How does a small helical binder hold a surface that is both greasy and strongly basic? The site on this target sets a strip of hydrophobic side chains among arginines, lysines and exposed loop backbone. A binder needs nonpolar bulk for the strip, acidic or hydrogen-bonding groups for the rim, and each in the right place. The target is a DUF3368 domain-containing protein from Candidatus Bathyarchaeota archaeon, and the sequence shown may be one domain of it. Every structure and every verdict below is a computer's estimate of interface quality, and no experiment stands behind any of them.

Target sequence: MTENKSGRRVIMVFNTSVVSELFHTGILGKLTNYRDSIRHYVEFVLPDAVFNELKKDRSIGENEELLRQIFKIHRTPEEILSELRLRKRNLGPGELSVLAVASSLIQQNPQSSIIVVIDEKKGRRAAEELGLKRHGTLWIILQLKANKVISREKAIEIVRKLPHRGFHISEKELEKAIKNVESDC

Starting binder, a 94-residue minibinder: GEESEENEEARAILEELLELLDRMDDAVFPVFALFIEAGDDDDDDDAEAAELLAEIQEYFSFEDVLAMLNIIPFARRITEALLRRVDDADEDDD

Here is the predicted structure of the unmutated complex.
């Protein structure tokens, strides 16, 4: 398939919790189908620290090849990470690594769009303070549905099961998410 | 000769086409990125982007934008291949 010559992409940098949620709901592998539906203008990235955190989960660790198939593993730039650790003391190492890799990718890819995919409120606020675009698990599910990678019915099923896995969502937020998945958009 | 002059004219046309394709790519990719970046997040800090996307959607669907993006690299590859043929023909004349 003909590839974008300029190399410009939308690059999404994923946090541990998002990947874990997608894996345990059975749709992580659908990310490759999503890329195919938009003809490889999207790249999925994991910081090396997030990759290592994910492997600590027994079932995910047994599926390491799936992670390598979906994601480009990116070394976390230690200089940026150290500065972020000092300024964002309330963030975990995975979240800090996501922010550090995203910041590095912006510098390296001035023509590309860089998005962090984080669910945790503190991580999303830190991304906002750094001027980083952000999305979460619900948005990923909506994208898979909107691009017909998963059916509307499957997307609704997954969203309804999220609270049972400990995903933090209010009843009102859940109802809104269902409504968004039901729409033709 | 006449053959060499024709090769120069062909090179000029093909190089202009490459520039036009680059300008199209520069115009279309930000629209594609806007479709992907815009979303129903918890924050309203993307309100300006959402308004711009709504205006764009009056004219283009996401499918339209994807179609344009996929055509550009294909056309560029063909143009570069043609340009290489012109360059090879010119080199053989020397």
């Amino acid at each position: 398939m003909t590839e974008n010559k300029s190399g410009r992409r939308v690059i999404m940098v994923f946090n541990t919790s998002v990947v874990s949620e997608l894996f345990h709901t059975g749709i992580l592998g659908k990310l490759t189908n999503y890329r195919d539906s938009i003809r490889h203008y999207v790249e999925f990235v994991l910081p090396d620290a997030v990759f290592n955190e994910l492997k600590k989960d027994r079932s995910i660790g047994e599926n390491e090849e799936l992670l390598r198939q979906i994601f480009k593993i990116h070394r976390t730039p230690e200089e940026i990470l150290s500065e972020l650790r000092l300024r964002k003391r309330n963030l975990g190492p995975g979240e800090l690594s996501v922010l550090a890799v995203a910041s590095s990718l912006i510098q390296q890819n001035p023509q590309s769009s860089i998005i962090v995919v984080i669910d945790e409120k503190k991580g999303r606020r830190a991304a906002e303070e750094l001027g980083l675009k952000r999305h979460g698990t619900l948005w990923i599910i909506l994208q898979l549905k909107a691009n017909k990678v998963i059916s509307r019915e499957k997307a609704i099923e997954i969203v309804r099961k999220l609270p049972h896995r400990g995903f933090h969502i209010s009843e009102k937020e859940l109802e809104k998410a269902i409504k968004n998945v039901e729409s033709d958009c | 000769g006449e053959e060499s002059e024709e090769n120069e004219e062909a090179r000029a046309i093909l190089e202009e086409l490459l520039e036009l394709l680059d300008r199209m790519d520069d115009a279309v990719f930000p629209v594609f990125a806007l479709f992907i970046e815009a979303g129903d997040d918890d924050d309203d800090d993307d309100a300006e982007a959402a308004e711009l996307l709504a205006e764009i959607q009056e004219y283009f669907s996401f499918e339209d934008v994807l179609a344009m993006l996929n055509i550009i690299p294909f056309a560029r590859r063909i143009t570069e291949a043609l340009l290489r043929r012109v360059d090879d023909a010119d080199e053989d004349d020397d």

All substitutions are in the binder. In the starting model, helix 1 does most of the work: F29 and F32 cover target V10 and its neighbors, I36 reaches target W139, and D25 and D26 pair with target R8. The acidic loop after it faces target R124, K133 and R134, while helix 3 adds L66, L69, N70, P73 and R76 along the target's edge.

What happens if helix 1 and its loop take D25->W, F29->E, A38->H and D41->W together? The variant is far inferior by the score, so the starting binder remains the working design. D25 and D41 had salt bridges to target R8 and R124, F29 packed against target R8, R9 and V10, and A38 only grazed H135 and W139. The model now finds no dependable placement. Trading acids for tryptophan and a greasy ring for a charge probably mismatches both halves of the site, though the four effects can't be separated.

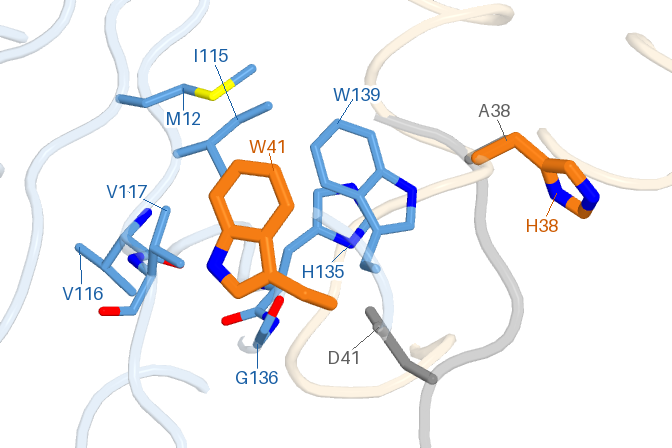
D41->W and A38->H, with the old side chains gray, the new ones orange and target residues such as H135, G136 and W139 blue. These views use one predicted model apiece and draw its polar contacts as dashes; only those that persist from model to model count as bonds in the text.

Could F29->W, I36->Q, E37->G and A38->S suit the same helix? This set is predicted to weaken binding greatly, and the working design stands. I36 had packed on target W139, and E37 had hydrogen-bonded to S113 while lying against I115 and K133. Again no reliable pose emerges, so new contacts can't be read. Polar Q and bare G offer less nonpolar surface, a likely part of the trouble.

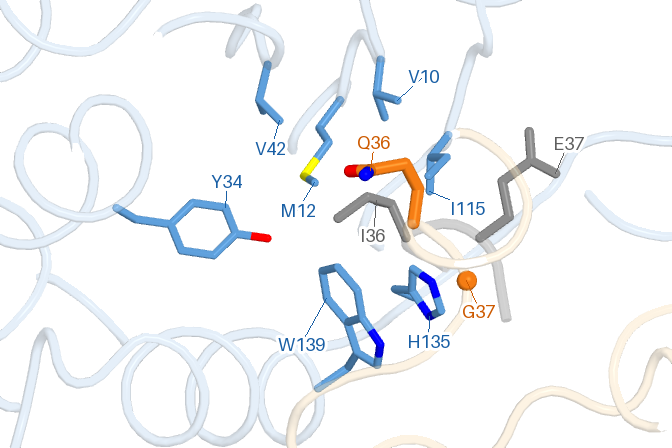
I36->Q and E37->G beside target V10, I115, H135 and W139.

Does D25 need its charge? Try D25->Q alone. It is neither superior nor inferior by the score, and the working design keeps D25. The aspartate's salt bridge and backbone hydrogen bond to target R8 disappear, but Q25 hydrogen-bonds to target N4 and S6 and packs on Y41. One set of polar contacts seems to make up for the other.

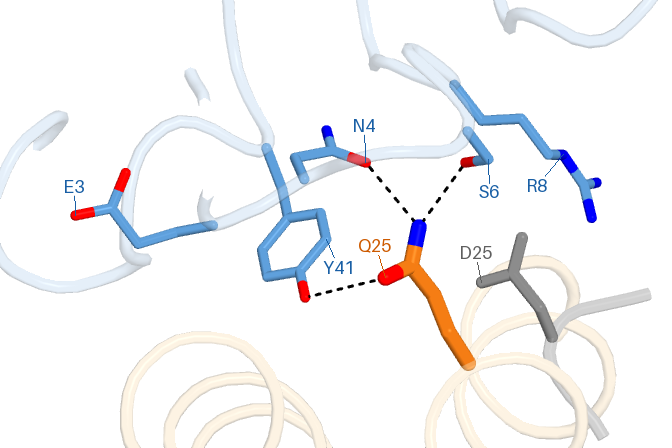
D25->Q near target N4, S6, R8 and Y41.

What does the loop gain or lose from D40->T? Nothing that registers: predicted binding is essentially unchanged, and the substitution is not kept. D40 merely brushes target K176 and N180; T40 brushes W139, L142 and N180 just as lightly. A position with so little contact probably has little to say.

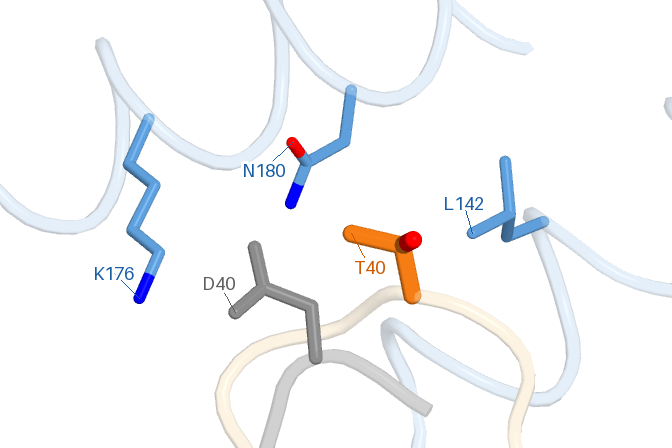
D40->T near target L142, K176 and N180.

Would a larger aromatic serve at the center of helix 1, as in F32->W? It is far inferior by the score, and F32 stays in the working design. The phenylalanine packs on target V10, I38, Y41 and V42, whereas the tryptophan variant has no trustworthy pose. Since this is a single substitution, the loss belongs to it; the extra size may simply not fit.

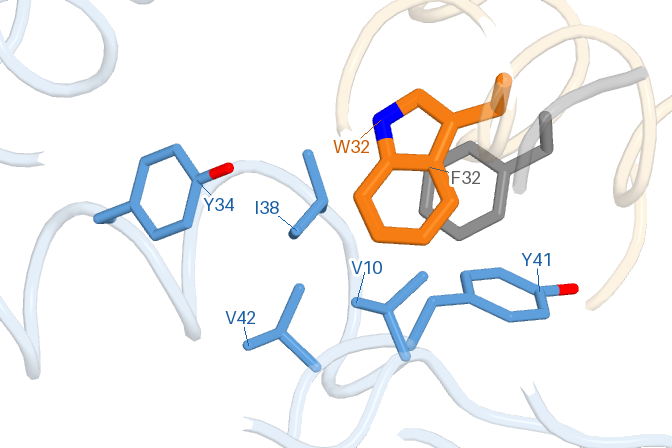
F32->W among target V10, I38, Y41 and V42.

If T at position 40 is too short to reach much, what about D40->R? The score calls it a draw, and the working design is unchanged. R40 does find new partners, a hydrogen bond to target S183 and packing on C185, where D40 had only glancing contact. The contacts don't explain why these additions count for nothing.

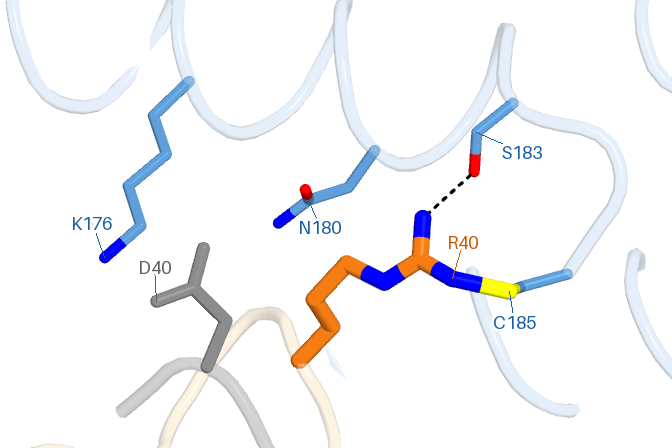
D40->R near target K176, N180, S183 and C185.

On helix 3, what does P73->R do? It is far superior by the score and becomes the new working design. P73 packed only on target E3. R73 hydrogen-bonds to the backbone of target S6 and R8 and packs on S6 and Y41, despite sitting near the like charge of R8. Nearby, L66 now packs on target Y41, N70 hydrogen-bonds to it, and D26 pairs with K5. The likeliest reason is that arginine brings hydrogen-bonding groups that proline's side chain lacks.

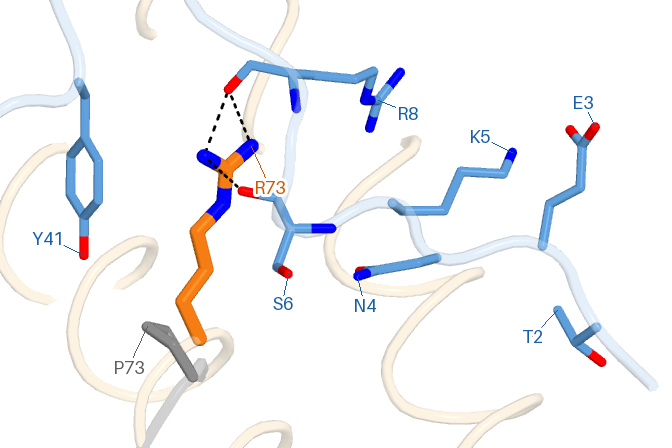
P73->R near target E3, S6, R8 and Y41.

With R73 in place, how do F29->Y, F32->M, L69->V and E80->R fare together? They are predicted to weaken binding, and none is carried forward. Y29 keeps the packing on target R8, R9 and V10 and adds Y41 and a hydrogen bond to the backbone of S113. M32, however, trades V10 for I38, V69 still touches Y41, and R80 finds no lasting partner. D25 and D26 also lose salt bridges to target R8 and K5, respectively. Fewer charge pairs on a basic rim may contribute, but no single substitution can be blamed.

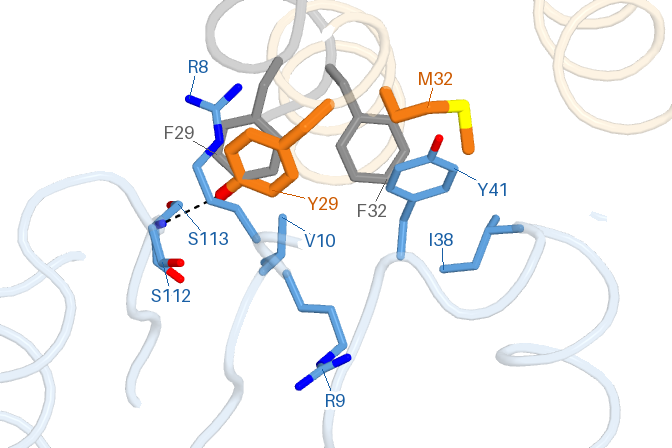
F29->Y and F32->M around target R9, V10, Y41 and S113.

What if helix 1, the loop and helix 3 change at once, with D26->E, I36->F, D45->G and R76->W? The combination is superior by the score, and all four substitutions enter the working design. F36 keeps I36's contacts with target V10 and W139 and adds I38 and V42. E26 exchanges salt bridges to K5 and R8 for packing on R8 and a hydrogen bond to Q111. G45 replaces a salt bridge to R134 with a backbone-to-backbone hydrogen bond, and W76 packs on K5 where R76 had packed on S6. The larger nonpolar side chain at 36 is a plausible contributor, but the credit is shared.

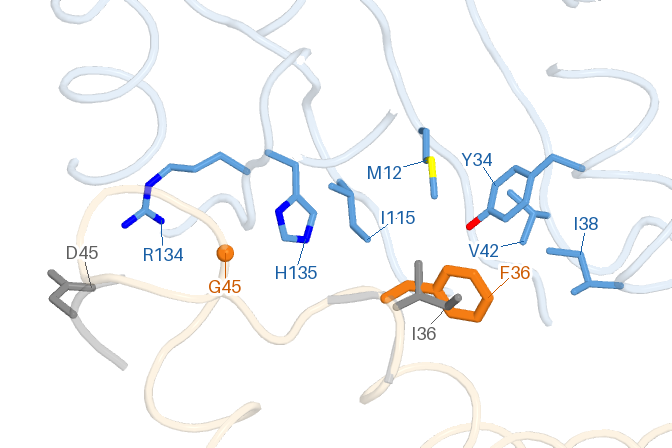
I36->F and D45->G, with target I38, V42, R134 and H135.

Does the proline within helix 1 matter? Take P30->D by itself. Its score matches the working design's, which keeps P30. Neither side chain makes a steady contact with the target. E26 loses its hydrogen bond to target Q111, yet the score hardly moves, so that bond may be worth little.

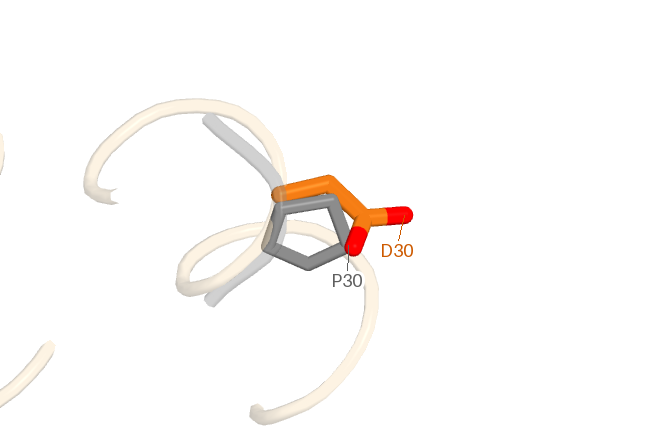
P30->D, a position with no target residue close enough to be drawn.

What becomes of the design with I13->E, P30->D, E37->L and G45->P? It is inferior by the score, so the working design stays put. I13 and P30 face no target residue before or after. E37 had a hydrogen bond to target S113 and a salt bridge with K133; L37 packs on I115 and K133 instead. P45 loses the backbone link to R134. Lost polar partners are a reasonable suspicion, but L37 and P45 arrive together.

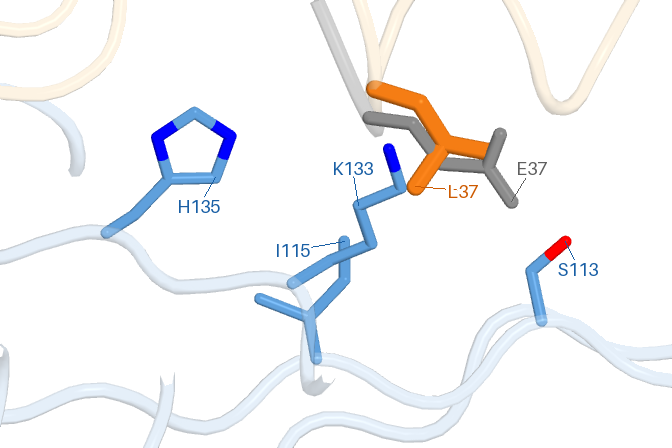
E37->L near target S113, I115 and K133.

Can D25->E, F29->M, G45->P and R77->E work as a set? They are predicted to weaken binding severely, and the working design is retained. E25 gives up the salt bridge with target R8 for a hydrogen bond to S6. M29 holds R8 and R9 but leaves V10, S112 and S113, while P45 again lacks the link to R134. R77 had only skimmed E3, and E77 has no steady contact. The whole binder also moves on the target, so the loss can't be pinned to one position.

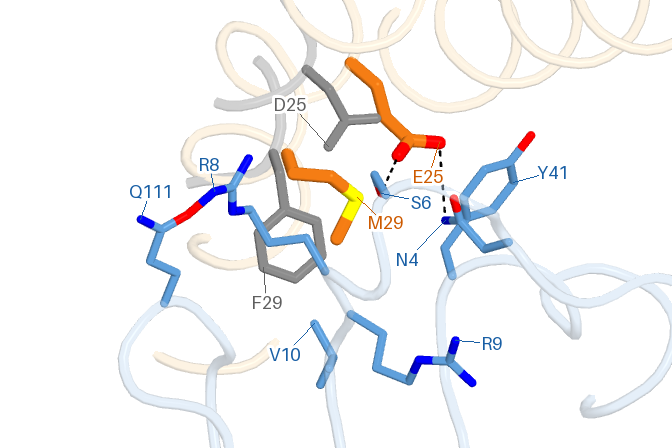
F29->M and D25->E among target S6, R8, V10 and Y41.

How about D25->T, E37->L, D41->A and G45->P? This group is far inferior by the score and is set aside. T25 still packs on target R8 but has no charge to pair with it. L37 gains I115 and gives up its polar bonds to S113 and K133, and P45 drops R134. D41 had no steady partner, and A41 scarcely gains one. The loss of acidic groups beside basic residues fits the result without proving the cause.

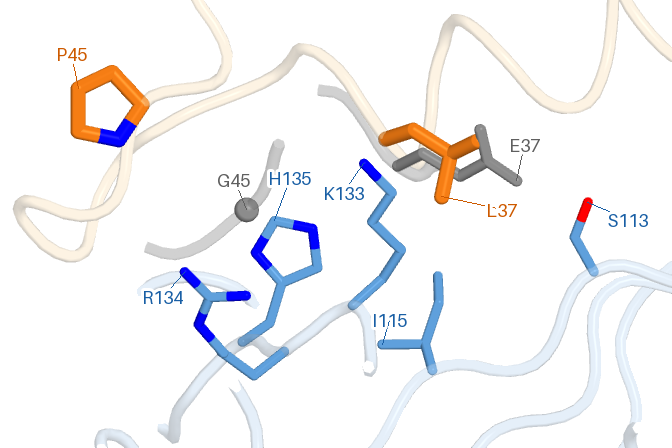
E37->L and G45->P near target S113, K133 and R134.

What do D44->N, F62->N, L69->V and N70->I do to the loop and helix 3? Predicted binding weakens greatly, and the working design is untouched. D44 had a salt bridge to target R124 and a hydrogen bond to H135; N44 only skims R134. F62 had packed on I38, but N62 touches nothing steadily. V69 still packs on Y41, and I70 keeps the packing on R39 and Y41 without N70's hydrogen bond. Neutral N can't replace D44's charge, which may be one cause among several.

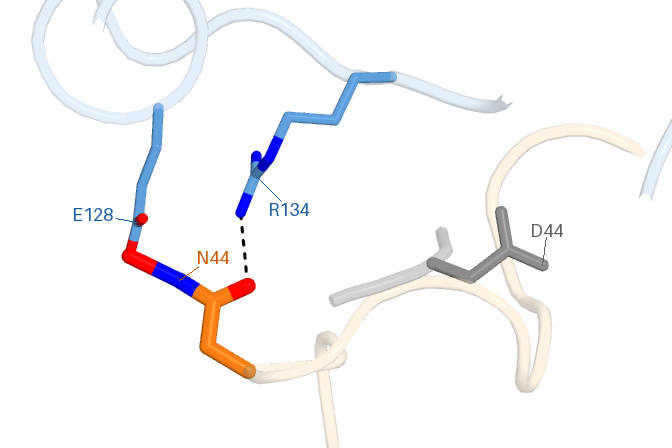
D44->N near target E128 and R134, with the old binder laid onto the new pose.

Is the ring at position 29 needed? F29->M tests it alone. The variant is inferior by the score, and F29 remains. M29 still packs on target R8 and R9, but contact with V10, S112 and S113 goes. The backbone hydrogen bond from D43 to R124 goes too. Here the loss does trace to one substitution, and methionine's lack of an aromatic ring is the likely reason.

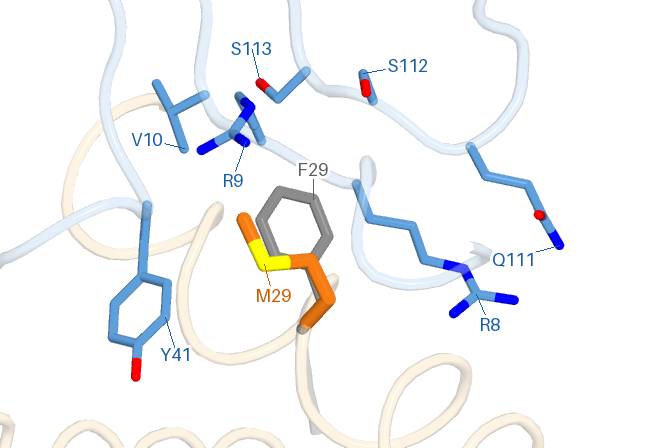
F29->M near target R8, R9, V10, S112 and S113.

Would D25->K, E26->M, F36->Y and A38->V improve helix 1? They leave it far inferior by the score, and none is kept. K25 swaps the salt bridge with target R8 for packing on S6, and M26 loses the hydrogen bond to Q111. Y36 fits in well, packing on V10, V42 and W139 and hydrogen-bonding to Y34, though it leaves I38. V38 only grazes H135. A positive charge at 25, close to a basic rim, is a plausible weak point, but not an isolated one.

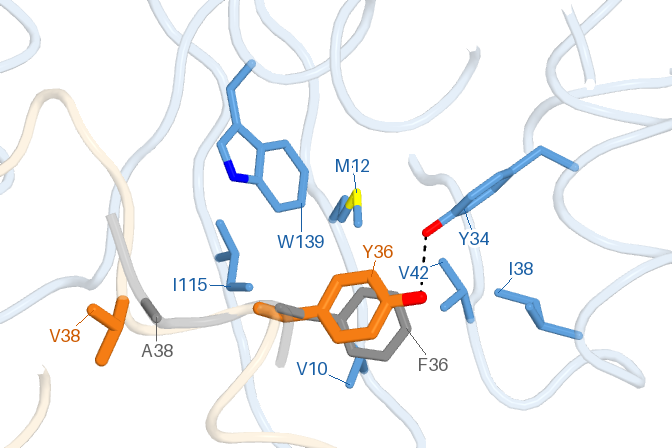
F36->Y and A38->V among target V10, Y34, I38 and W139.

What follows from E26->Y, F32->V, D41->Q and E80->Q? A large predicted weakening, so the working design holds. Y26 packs on target R8 and Q111 without E26's hydrogen bond. V32 makes no steady contact where F32 packed on V10 and Y41, Q41 barely meets K176, and Q80 loses its packing on K5. Valine is probably too small to fill phenylalanine's place, though the other three changes may matter as well.

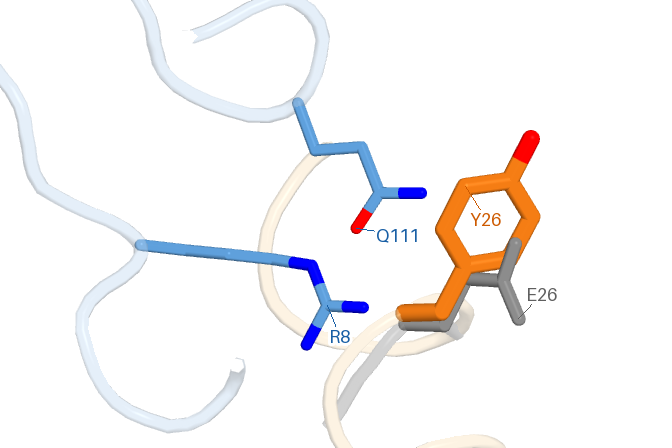
E26->Y near target R8 and Q111.

And D22->N, F32->Y, F36->M and E37->R? This set is far inferior by the score, and the working design does not change. N22 keeps a hydrogen bond to target R8 but not the salt bridge. Y32 packs on V10 and V42 rather than V10 and Y41, and M36 lets go of I38 and V42. R37 now sits by K133 with the same charge. The binder shifts as well; that repulsion may play a part, but its share is unknown.

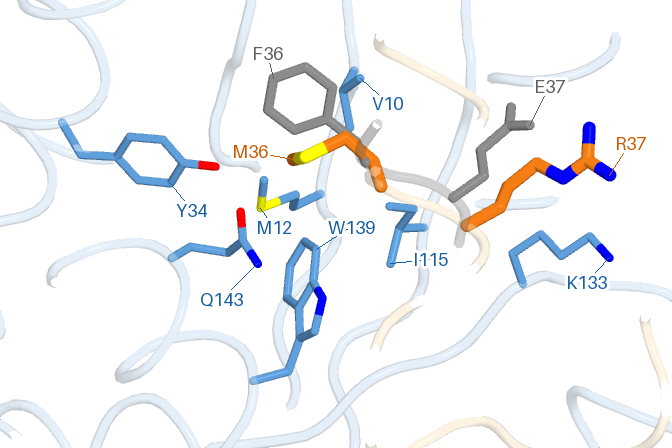
F36->M and E37->R near target V10, I115, K133 and W139.

The best design overall is therefore the one carrying P73->R, D26->E, I36->F, D45->G and R76->W, and it is far superior to the starting binder by the score.

Final binder: GEESEENEEARAILEELLELLDRMDEAVFPVFALFFEAGDDDDDGDAEAAELLAEIQEYFSFEDVLAMLNIIRFAWRITEALLRRVDDADEDDD

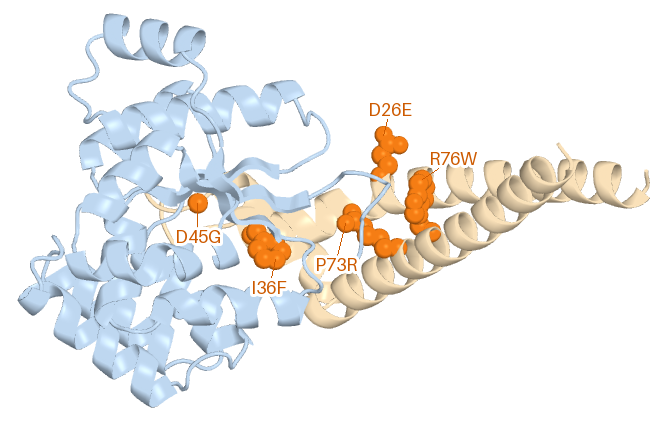
The whole complex, with the target pale blue, the binder pale orange and the side chains that differ from the start shown as orange spheres.

What does this target want from a binder? The predictions favor an aromatic face on helix 1. At 29 and 32, phenylalanine is best supported: F29->M and F32->W each lose on their own, and every other replacement there sits in a losing set. F36 reaches target V10, I38, V42 and W139, but it arrived with three other changes, so its own value is unproven.

Around that face, the basic rim appears to favor acids: D22 and D25 toward target R8, E37 toward S113 and K133, and D44 toward R124 and H135. The evidence is softer here. D25->Q alone costs nothing, at least in the starting binder, and the losses at 22, 37 and 44 all come in groups. On helix 3, R73 is the clearest gain, a long side chain that hydrogen-bonds to target backbone, with L66, L69 and N70 gathered around Y41. Positions 30 and 40 tolerate the single changes tried.

What the predictions advise against is shrinking or enlarging the ring at 32 or removing the one at 29. With less certainty, they also disfavor positive charge at 25 or 37 and proline at 45, where glycine's backbone bonds to R134.